# Side-chain swaps in a nanobody against an anti-sigma-B factor antagonist

The target was an anti-sigma-B factor antagonist from Planctomycetota, possibly a single domain of the full protein.

Target sequence: MLPSGMEIDINTGVATCKIDLPEVTHLEMQEMVDECMSLMRNDNIRNFVFDLEAVEFLASSCIGALVSFLQDIEHVKGKIAIANCKDNVSFLFKVTRLDSVFAIYDDVDDAIASF

Starting nanobody: QVQLQESGGGLVQAGGSLTLSCAVSGLAFGKYIMGWFRQAPGKEREFVAAIIVSVGVTYYTDSVKGRFTISRDNAKNTVFLQMNSLKPEDTAVYYCAAISLYDILAMYNAEGYGYWGQGTQVTVSS

The two are predicted to dock like this:
Amino acid sequence: MLPSGMEIDINTGVATCKIDLPEVTHLEMQEMVDECMSLMRNDNIRNFVFDLEAVEFLASSCIGALVSFLQDIEHVKGKIAIANCKDNVSFLFKVTRLDSVFAIYDDVDDAIASF
Amino acid sequence: QVQLQESGGGLVQAGGSLTLSCAVSGLAFGKYIMGWFRQAPGKEREFVAAIIVSVGVTYYTDSVKGRFTISRDNAKNTVFLQMNSLKPEDTAVYYCAAISLYDILAMYNAEGYGYWGQGTQVTVSS
């Protein structure tokens, strides 16, 4: 199985998921979400930070995968935070108005503190 | 078999209200954006409103903001369009439609929607 392009650090029940790809399409995002779903189901991780510092482009279909994951994590009373968005990625969340449902932070430390 | 069935259309006086319903079967309702489009005679089908079923985020064309409210009942796989303060220019056939959440940037365009209802007539008399 190919690597998802995501580095995961688990500390105190929070999975910090650094996406280490400059361009992310729906296939890569779905693999990343599937890995996070496995952590939720098998390791009882409930709180996730997606660190997008390396991401230059996020395809709009990735939003669909993230929303689907948010719905699943909310069923187990977990939370998702997004951190380190570059301007064009931030704009994608804004034009879809999904900045109203995803907690978006300037950096990972602020996202972690929100749990 | 995917099926979208609108109901609730009819004749109403200007200033009045109607509620449209769209019953959905044969698709995973929570993975879709549900939209309402309308088509007046001689015009193209135009976007009215949409809702992301899973998270409840809503979108409206400018001409209906503040007058129309889209909502859903996930237990009944049903989408609603509450239309208040109706004007004669709201007269059209109203269509319920579904688009995959993965195609969210196409939700304002009828061409992005893969499933359509048969339509229900709304007529607003002056």

Numbering runs sequentially along each chain, without an antibody scheme. The site on the target was almost entirely helical, combining small residues (S60, G64, A65), hydrophobic ones (V67, L92) and polar ones (Q30, Q71, T96), with R97 in a loop.

At the start, the binder's CDR3 laid L101, Y102, I104 and L105 across these helices. From CDR2, S54 met target Q71, V55 met target V67, and Y59 lay against target T96 and R97. Every structure and every effect on binding here was computed, not measured.

## Trial 1: D to N at position 103

With this CDR3 swap applied, predicted binding was about the same. Neither side chain held a steady contact with the target. Elsewhere, the backbone of binder T58 gained a hydrogen bond to target R97, and binder K65 no longer sat near that like charge. This brought no net benefit, so the starting design was kept.

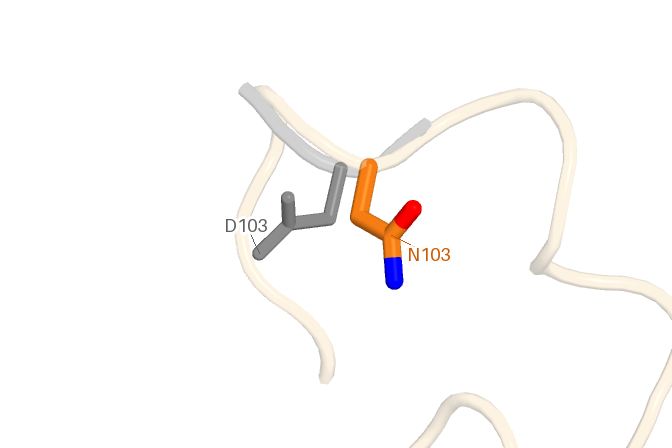
D to N at position 103, with the old side chain gray and the new one orange; target residues, blue in these close-ups, are too distant to appear here. Here and below, any dashes link polar atoms that lie close in one sampled model; only those that persist from model to model count as bonds in the text.

## Trial 2: A to E at position 106 and N to I at position 109

The computed call on this CDR3 pair was better, and it became the best design so far. Neither position touched the target steadily, before or after. However, binder K31 gained a salt bridge to target D72, and binder V55 reached target V101. The changes around target R97 from trial 1 recurred, while binder Y59 and Y102 lost their packing on target T96 and S61, respectively. The benefit was probably indirect, perhaps through loop positioning, and could not be assigned to either swap.

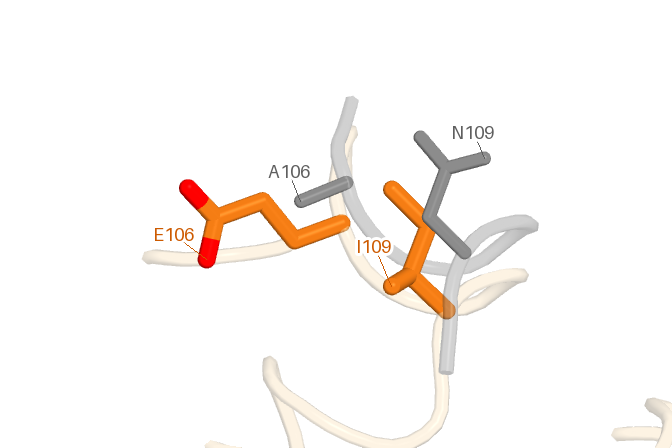
A to E at position 106 and N to I at position 109, with no target residue near enough to draw.

## Trial 3: L to F at position 101

Against the target, the F101 form was predicted to perform far worse than the best design so far. The leucine had nestled against target G64, V67 and S68, whereas the variant could not be placed reliably. A rigid ring may be too bulky for a spot so close to the helix.

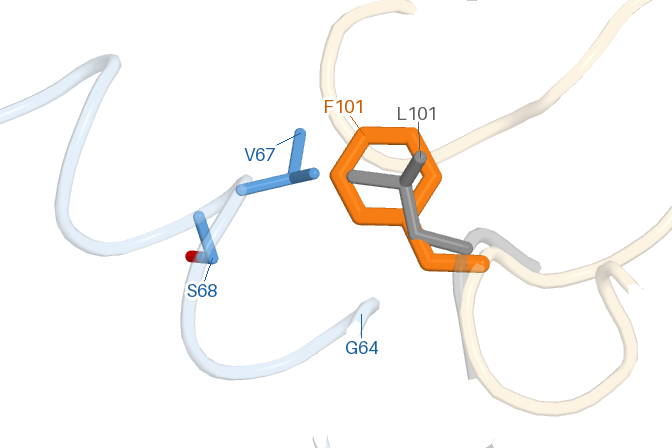
L to F at position 101, with target G64, V67 and S68.

## Trial 4: G to N at position 30 and L to T at position 105

Predicted affinity for this variant fell sharply. In CDR1, N30 rested on target Q71, which the glycine had only grazed. In CDR3, T105 kept the leucine's contact with target S60 and added a hydrogen bond to it. Meanwhile, binder K31 lost its salt bridge and binder L101 left target S68. The new polar contacts apparently did not repay those losses or the smaller hydrophobic surface, though either swap could have been responsible.

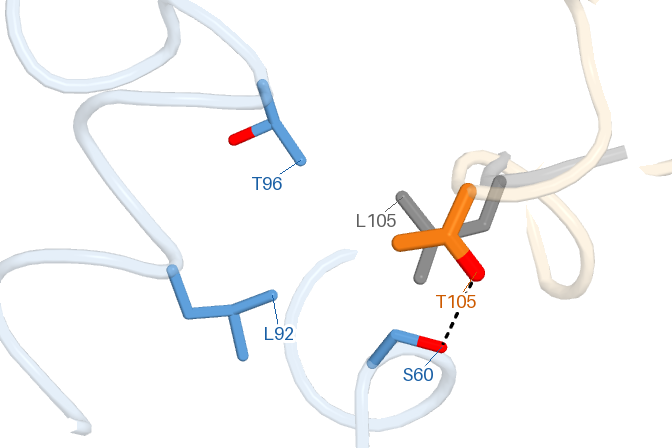
L to T at position 105, with target S60, L92 and T96.

## Trial 5: I to E at position 52

With this CDR2 swap applied, modelled binding was greatly reduced. The isoleucine had leaned on target L98; the glutamate instead formed a salt bridge with target R46, with the binder in a different pose. A charge was probably poorly tolerated beside that leucine, and the new salt bridge did not signal a better interface.

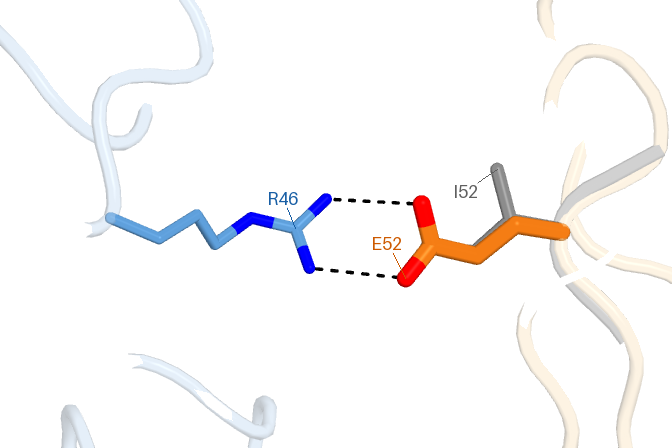
I to E at position 52, with target R46 and the old binder laid onto the new pose.

## Trial 6: I to F at position 52

For phenylalanine at the same position, the computed call was worse. The ring kept the contact with target L98 and also reached target V67. But binder L101 lost its own hold on V67, and binder Y102 lost its hydrogen bond to target Q30. The larger side chain seemed to gain its contact at the expense of CDR3.

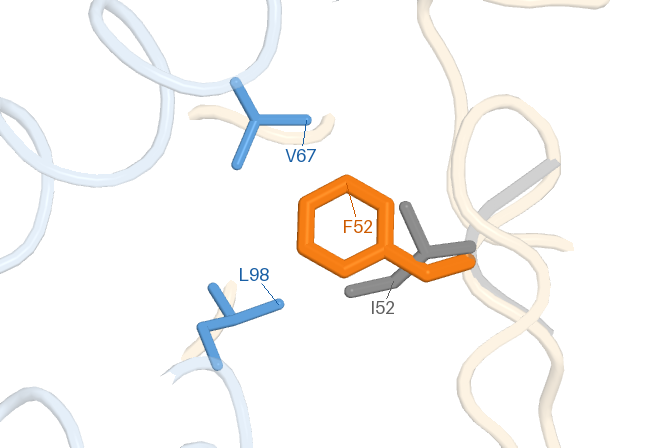
I to F at position 52, with target V67 and L98.

## Trial 7: G to R at position 30 and Y to A at position 102

This form was predicted to perform worse than the best design so far. Binder R30, like the glycine, only brushed target Q71. The tyrosine had covered target H26, G64 and A65 and hydrogen-bonded to target Q30, while the alanine met only target S61. Binder K31 also lost its bonds to target S68 and D72. Removing the ring was a plausible cause, but this trial did not separate the swaps.

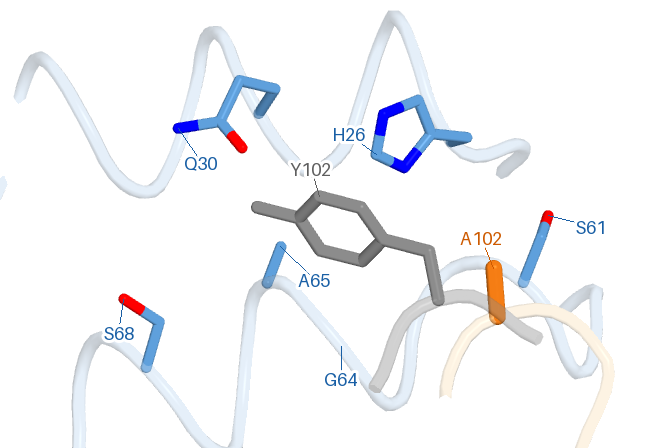
Y to A at position 102, with target H26, Q30, S61, G64, A65 and S68.

## Trial 8: I to Y at position 52 and Y to K at position 59

Predicted affinity for this CDR2 variant dropped steeply. Binder I52 had touched target L98, and binder Y59 had hydrogen-bonded to the backbone of target T96. No dependable pose emerged afterwards, so crowding at position 52 and repulsion between the new lysine and target R97 remained guesses.

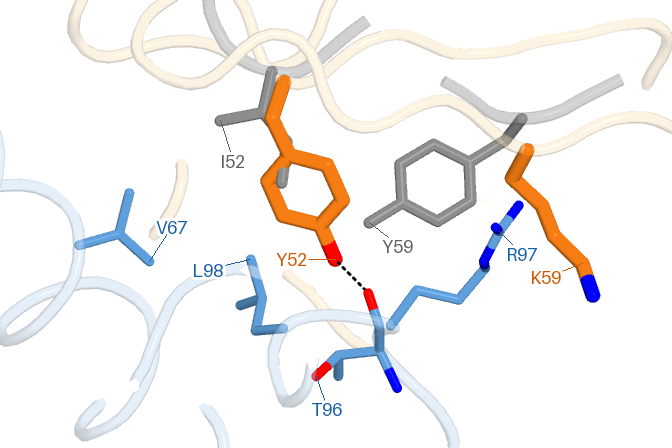
I to Y at position 52 and Y to K at position 59, with target V67, T96, R97 and L98.

## Trial 9: E to Q at position 106

With this swap applied, binding was expected to weaken. Neither residue made a lasting target contact. Binder L101 slipped off target S68, while binder Y59 and Y102 regained the packing lost in trial 2. Since glutamine is much like glutamate without the charge, that charge may have helped indirectly, though the contacts did not show how.

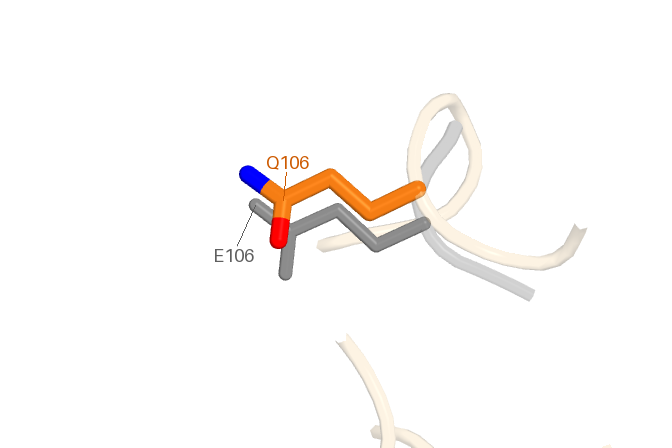
E to Q at position 106, with no target residue near enough to draw.

## Trial 10: S to D at position 54

The computed call on this CDR2 swap was far worse. The aspartate lay against target Q71, as the serine had, and added a backbone hydrogen bond with it. Yet binder K31 lost its salt bridge, binder L101 its contact with target S68, and binder Y102 its hydrogen bond to target Q30. A carboxylate may have been unwelcome near a target helix already carrying D72 and E74.

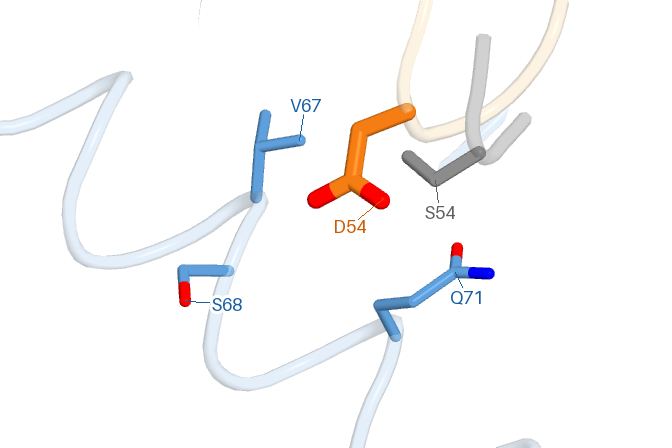
S to D at position 54, with target V67, S68 and Q71.

## Trial 11: A to P at position 110

In the model, the P110 form performed worse than the best design so far. This CDR3 position had no steady target contact with either residue. Binder L105 picked up target L92, among other packing gains, but binder K31 again lost its salt bridge and binder L101 left target S68. Proline restricts the backbone and may have shifted the loop.

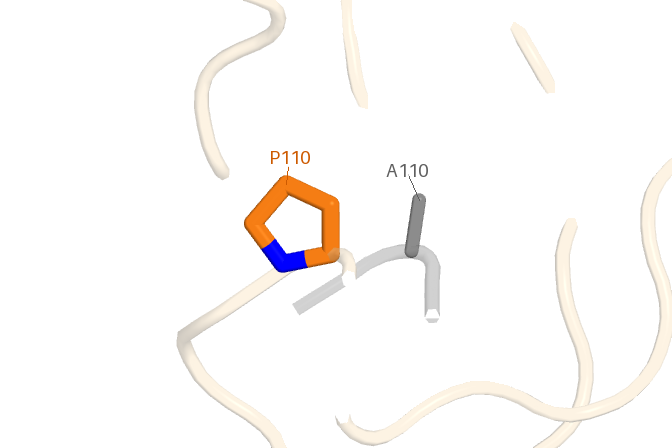
A to P at position 110, with no target residue near enough to draw.

## Trial 12: G to A at position 30

Predicted affinity for the A30 variant went down. Both residues merely skimmed target Q71, and the only contact lost was between binder L101 and target S68. That explained little, although CDR1 may favor a backbone shape that glycine adopts more easily.

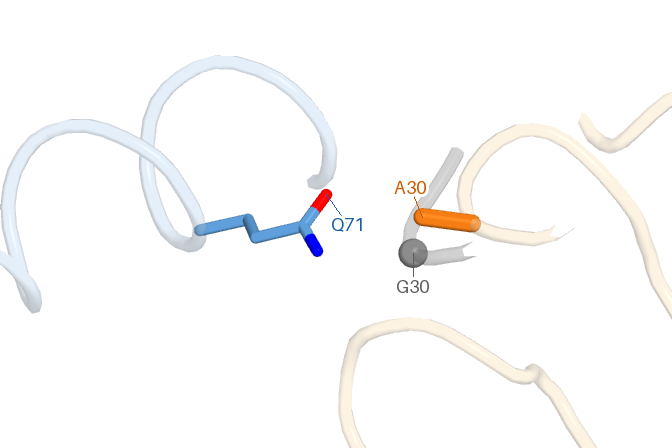
G to A at position 30, with target Q71.

## Trial 13: K to L at position 31 and I to N at position 104

With both swaps applied, predicted binding was much weaker. Binder K31 had hydrogen-bonded to the backbone and side chain of target S68 and paired with target D72, while binder I104 had rested on target S60 and T96. The variant had no trustworthy pose. Leucine cannot make lysine's side-chain bonds, and asparagine offers less nonpolar surface than isoleucine, so either change could have mattered.

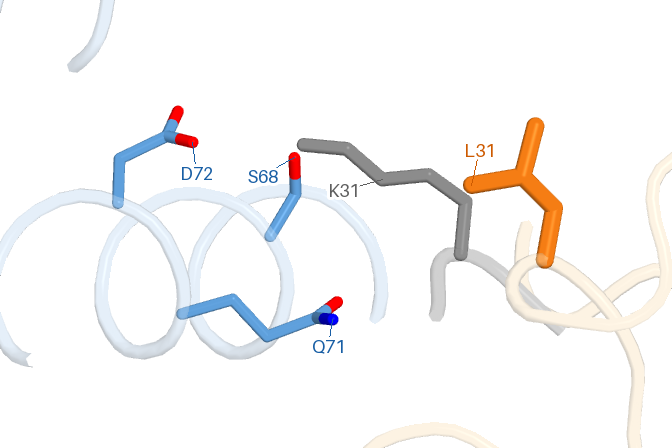
K to L at position 31, with target S68, Q71 and D72.

## Trial 14: L to M at position 105

The computed call on this CDR3 swap was better, and it was carried forward. The methionine kept the leucine's contact with target S60 and extended to target V95, with no contacts lost elsewhere. Its longer, flexible chain presumably reached hydrophobic surface that the branched leucine could not.

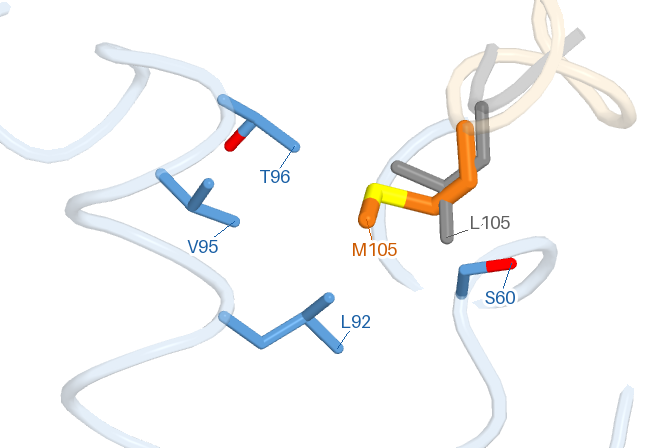
L to M at position 105, with target S60, L92, V95 and T96.

## Trial 15: S to F at position 54

The F54 form was predicted to outperform the best design so far, and replaced it. Where the serine had touched only target Q71, the ring spread across target L70, Q71 and E74. It probably covered the leucine and the aliphatic stems of the two polar residues, without the charge that aspartate had brought in trial 10.

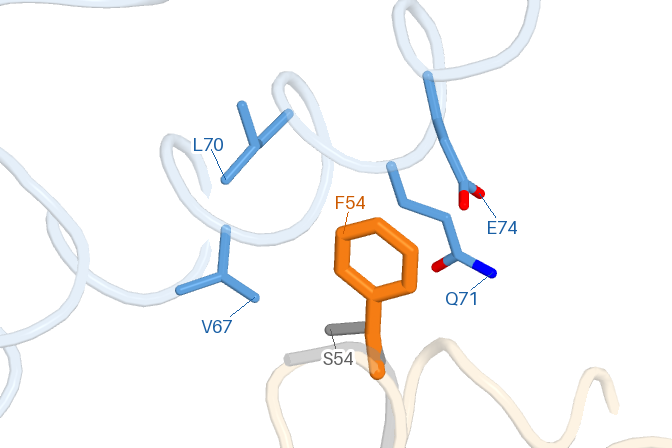
S to F at position 54, with target V67, L70, Q71 and E74.

## Trial 16: Y to A at position 102

Predicted affinity for the A102 variant fell a long way, and the tyrosine stayed. Its ring had lain over target H26, G64 and A65, whereas the alanine scarcely reached target H26 and S61. Unlike trial 7, this isolated the swap. The tyrosine's hydrogen bond to target Q30 was already absent from the best design so far, suggesting that ring packing was what mattered.

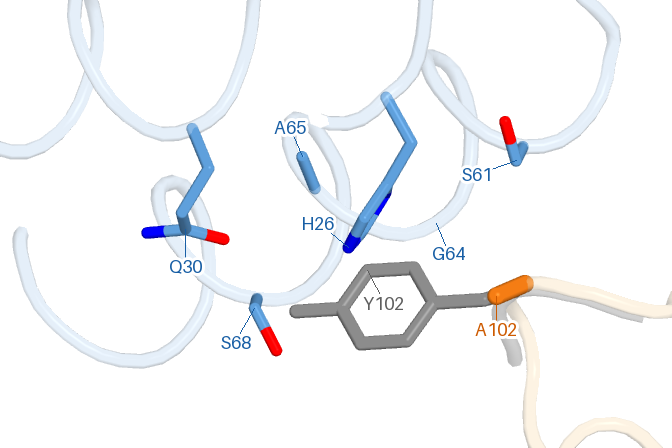
Y to A at position 102 as a single swap, with target H26, Q30, S61, G64, A65 and S68.

## The final design and what the target favors

The overall best came from trial 15 and carried S to F at position 54, L to M at position 105, A to E at position 106 and N to I at position 109. It was predicted to bind far better than the start, with a confidently modelled interface.

Final nanobody: QVQLQESGGGLVQAGGSLTLSCAVSGLAFGKYIMGWFRQAPGKEREFVAAIIVFVGVTYYTDSVKGRFTISRDNAKNTVFLQMNSLKPEDTAVYYCAAISLYDIMEMYIAEGYGYWGQGTQVTVSS

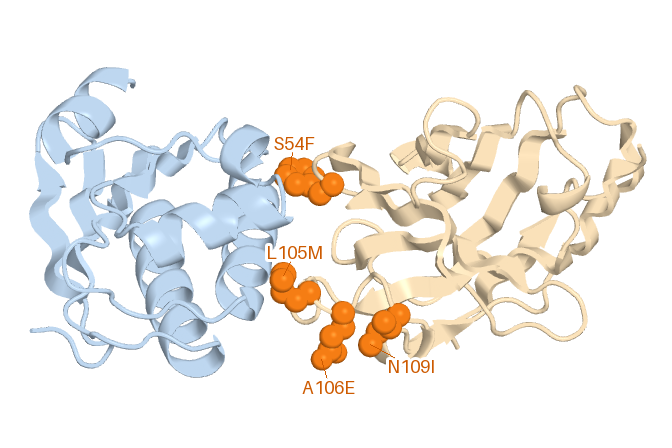
The whole final complex, with the target pale blue, the binder pale orange and side chains that differ from the start as orange spheres.

The predictions favored hydrophobic side chains sized to their spots on the helices. In CDR3, that meant leucine at 101 against target G64, V67 and S68, tyrosine at 102 over target H26, G64 and A65, and methionine at 105 reaching target V95, with binder I104 alongside on target S60 and T96. In CDR2, it meant a compact isoleucine at 52 on target L98 and an aromatic ring at 54 across target L70, Q71 and E74.

Around that core, the favored design kept polar links from binder K31 to target S68 and D72, from binder T58 to target R97, and from binder Y59 to target T96. The predictions also preferred binder G30, E106 and A110, despite their little or no direct contact. On the binder, they argued against acids at 52 or 54, bulky rings at 52 or 101, proline at 110, and trimming away the ring at 102.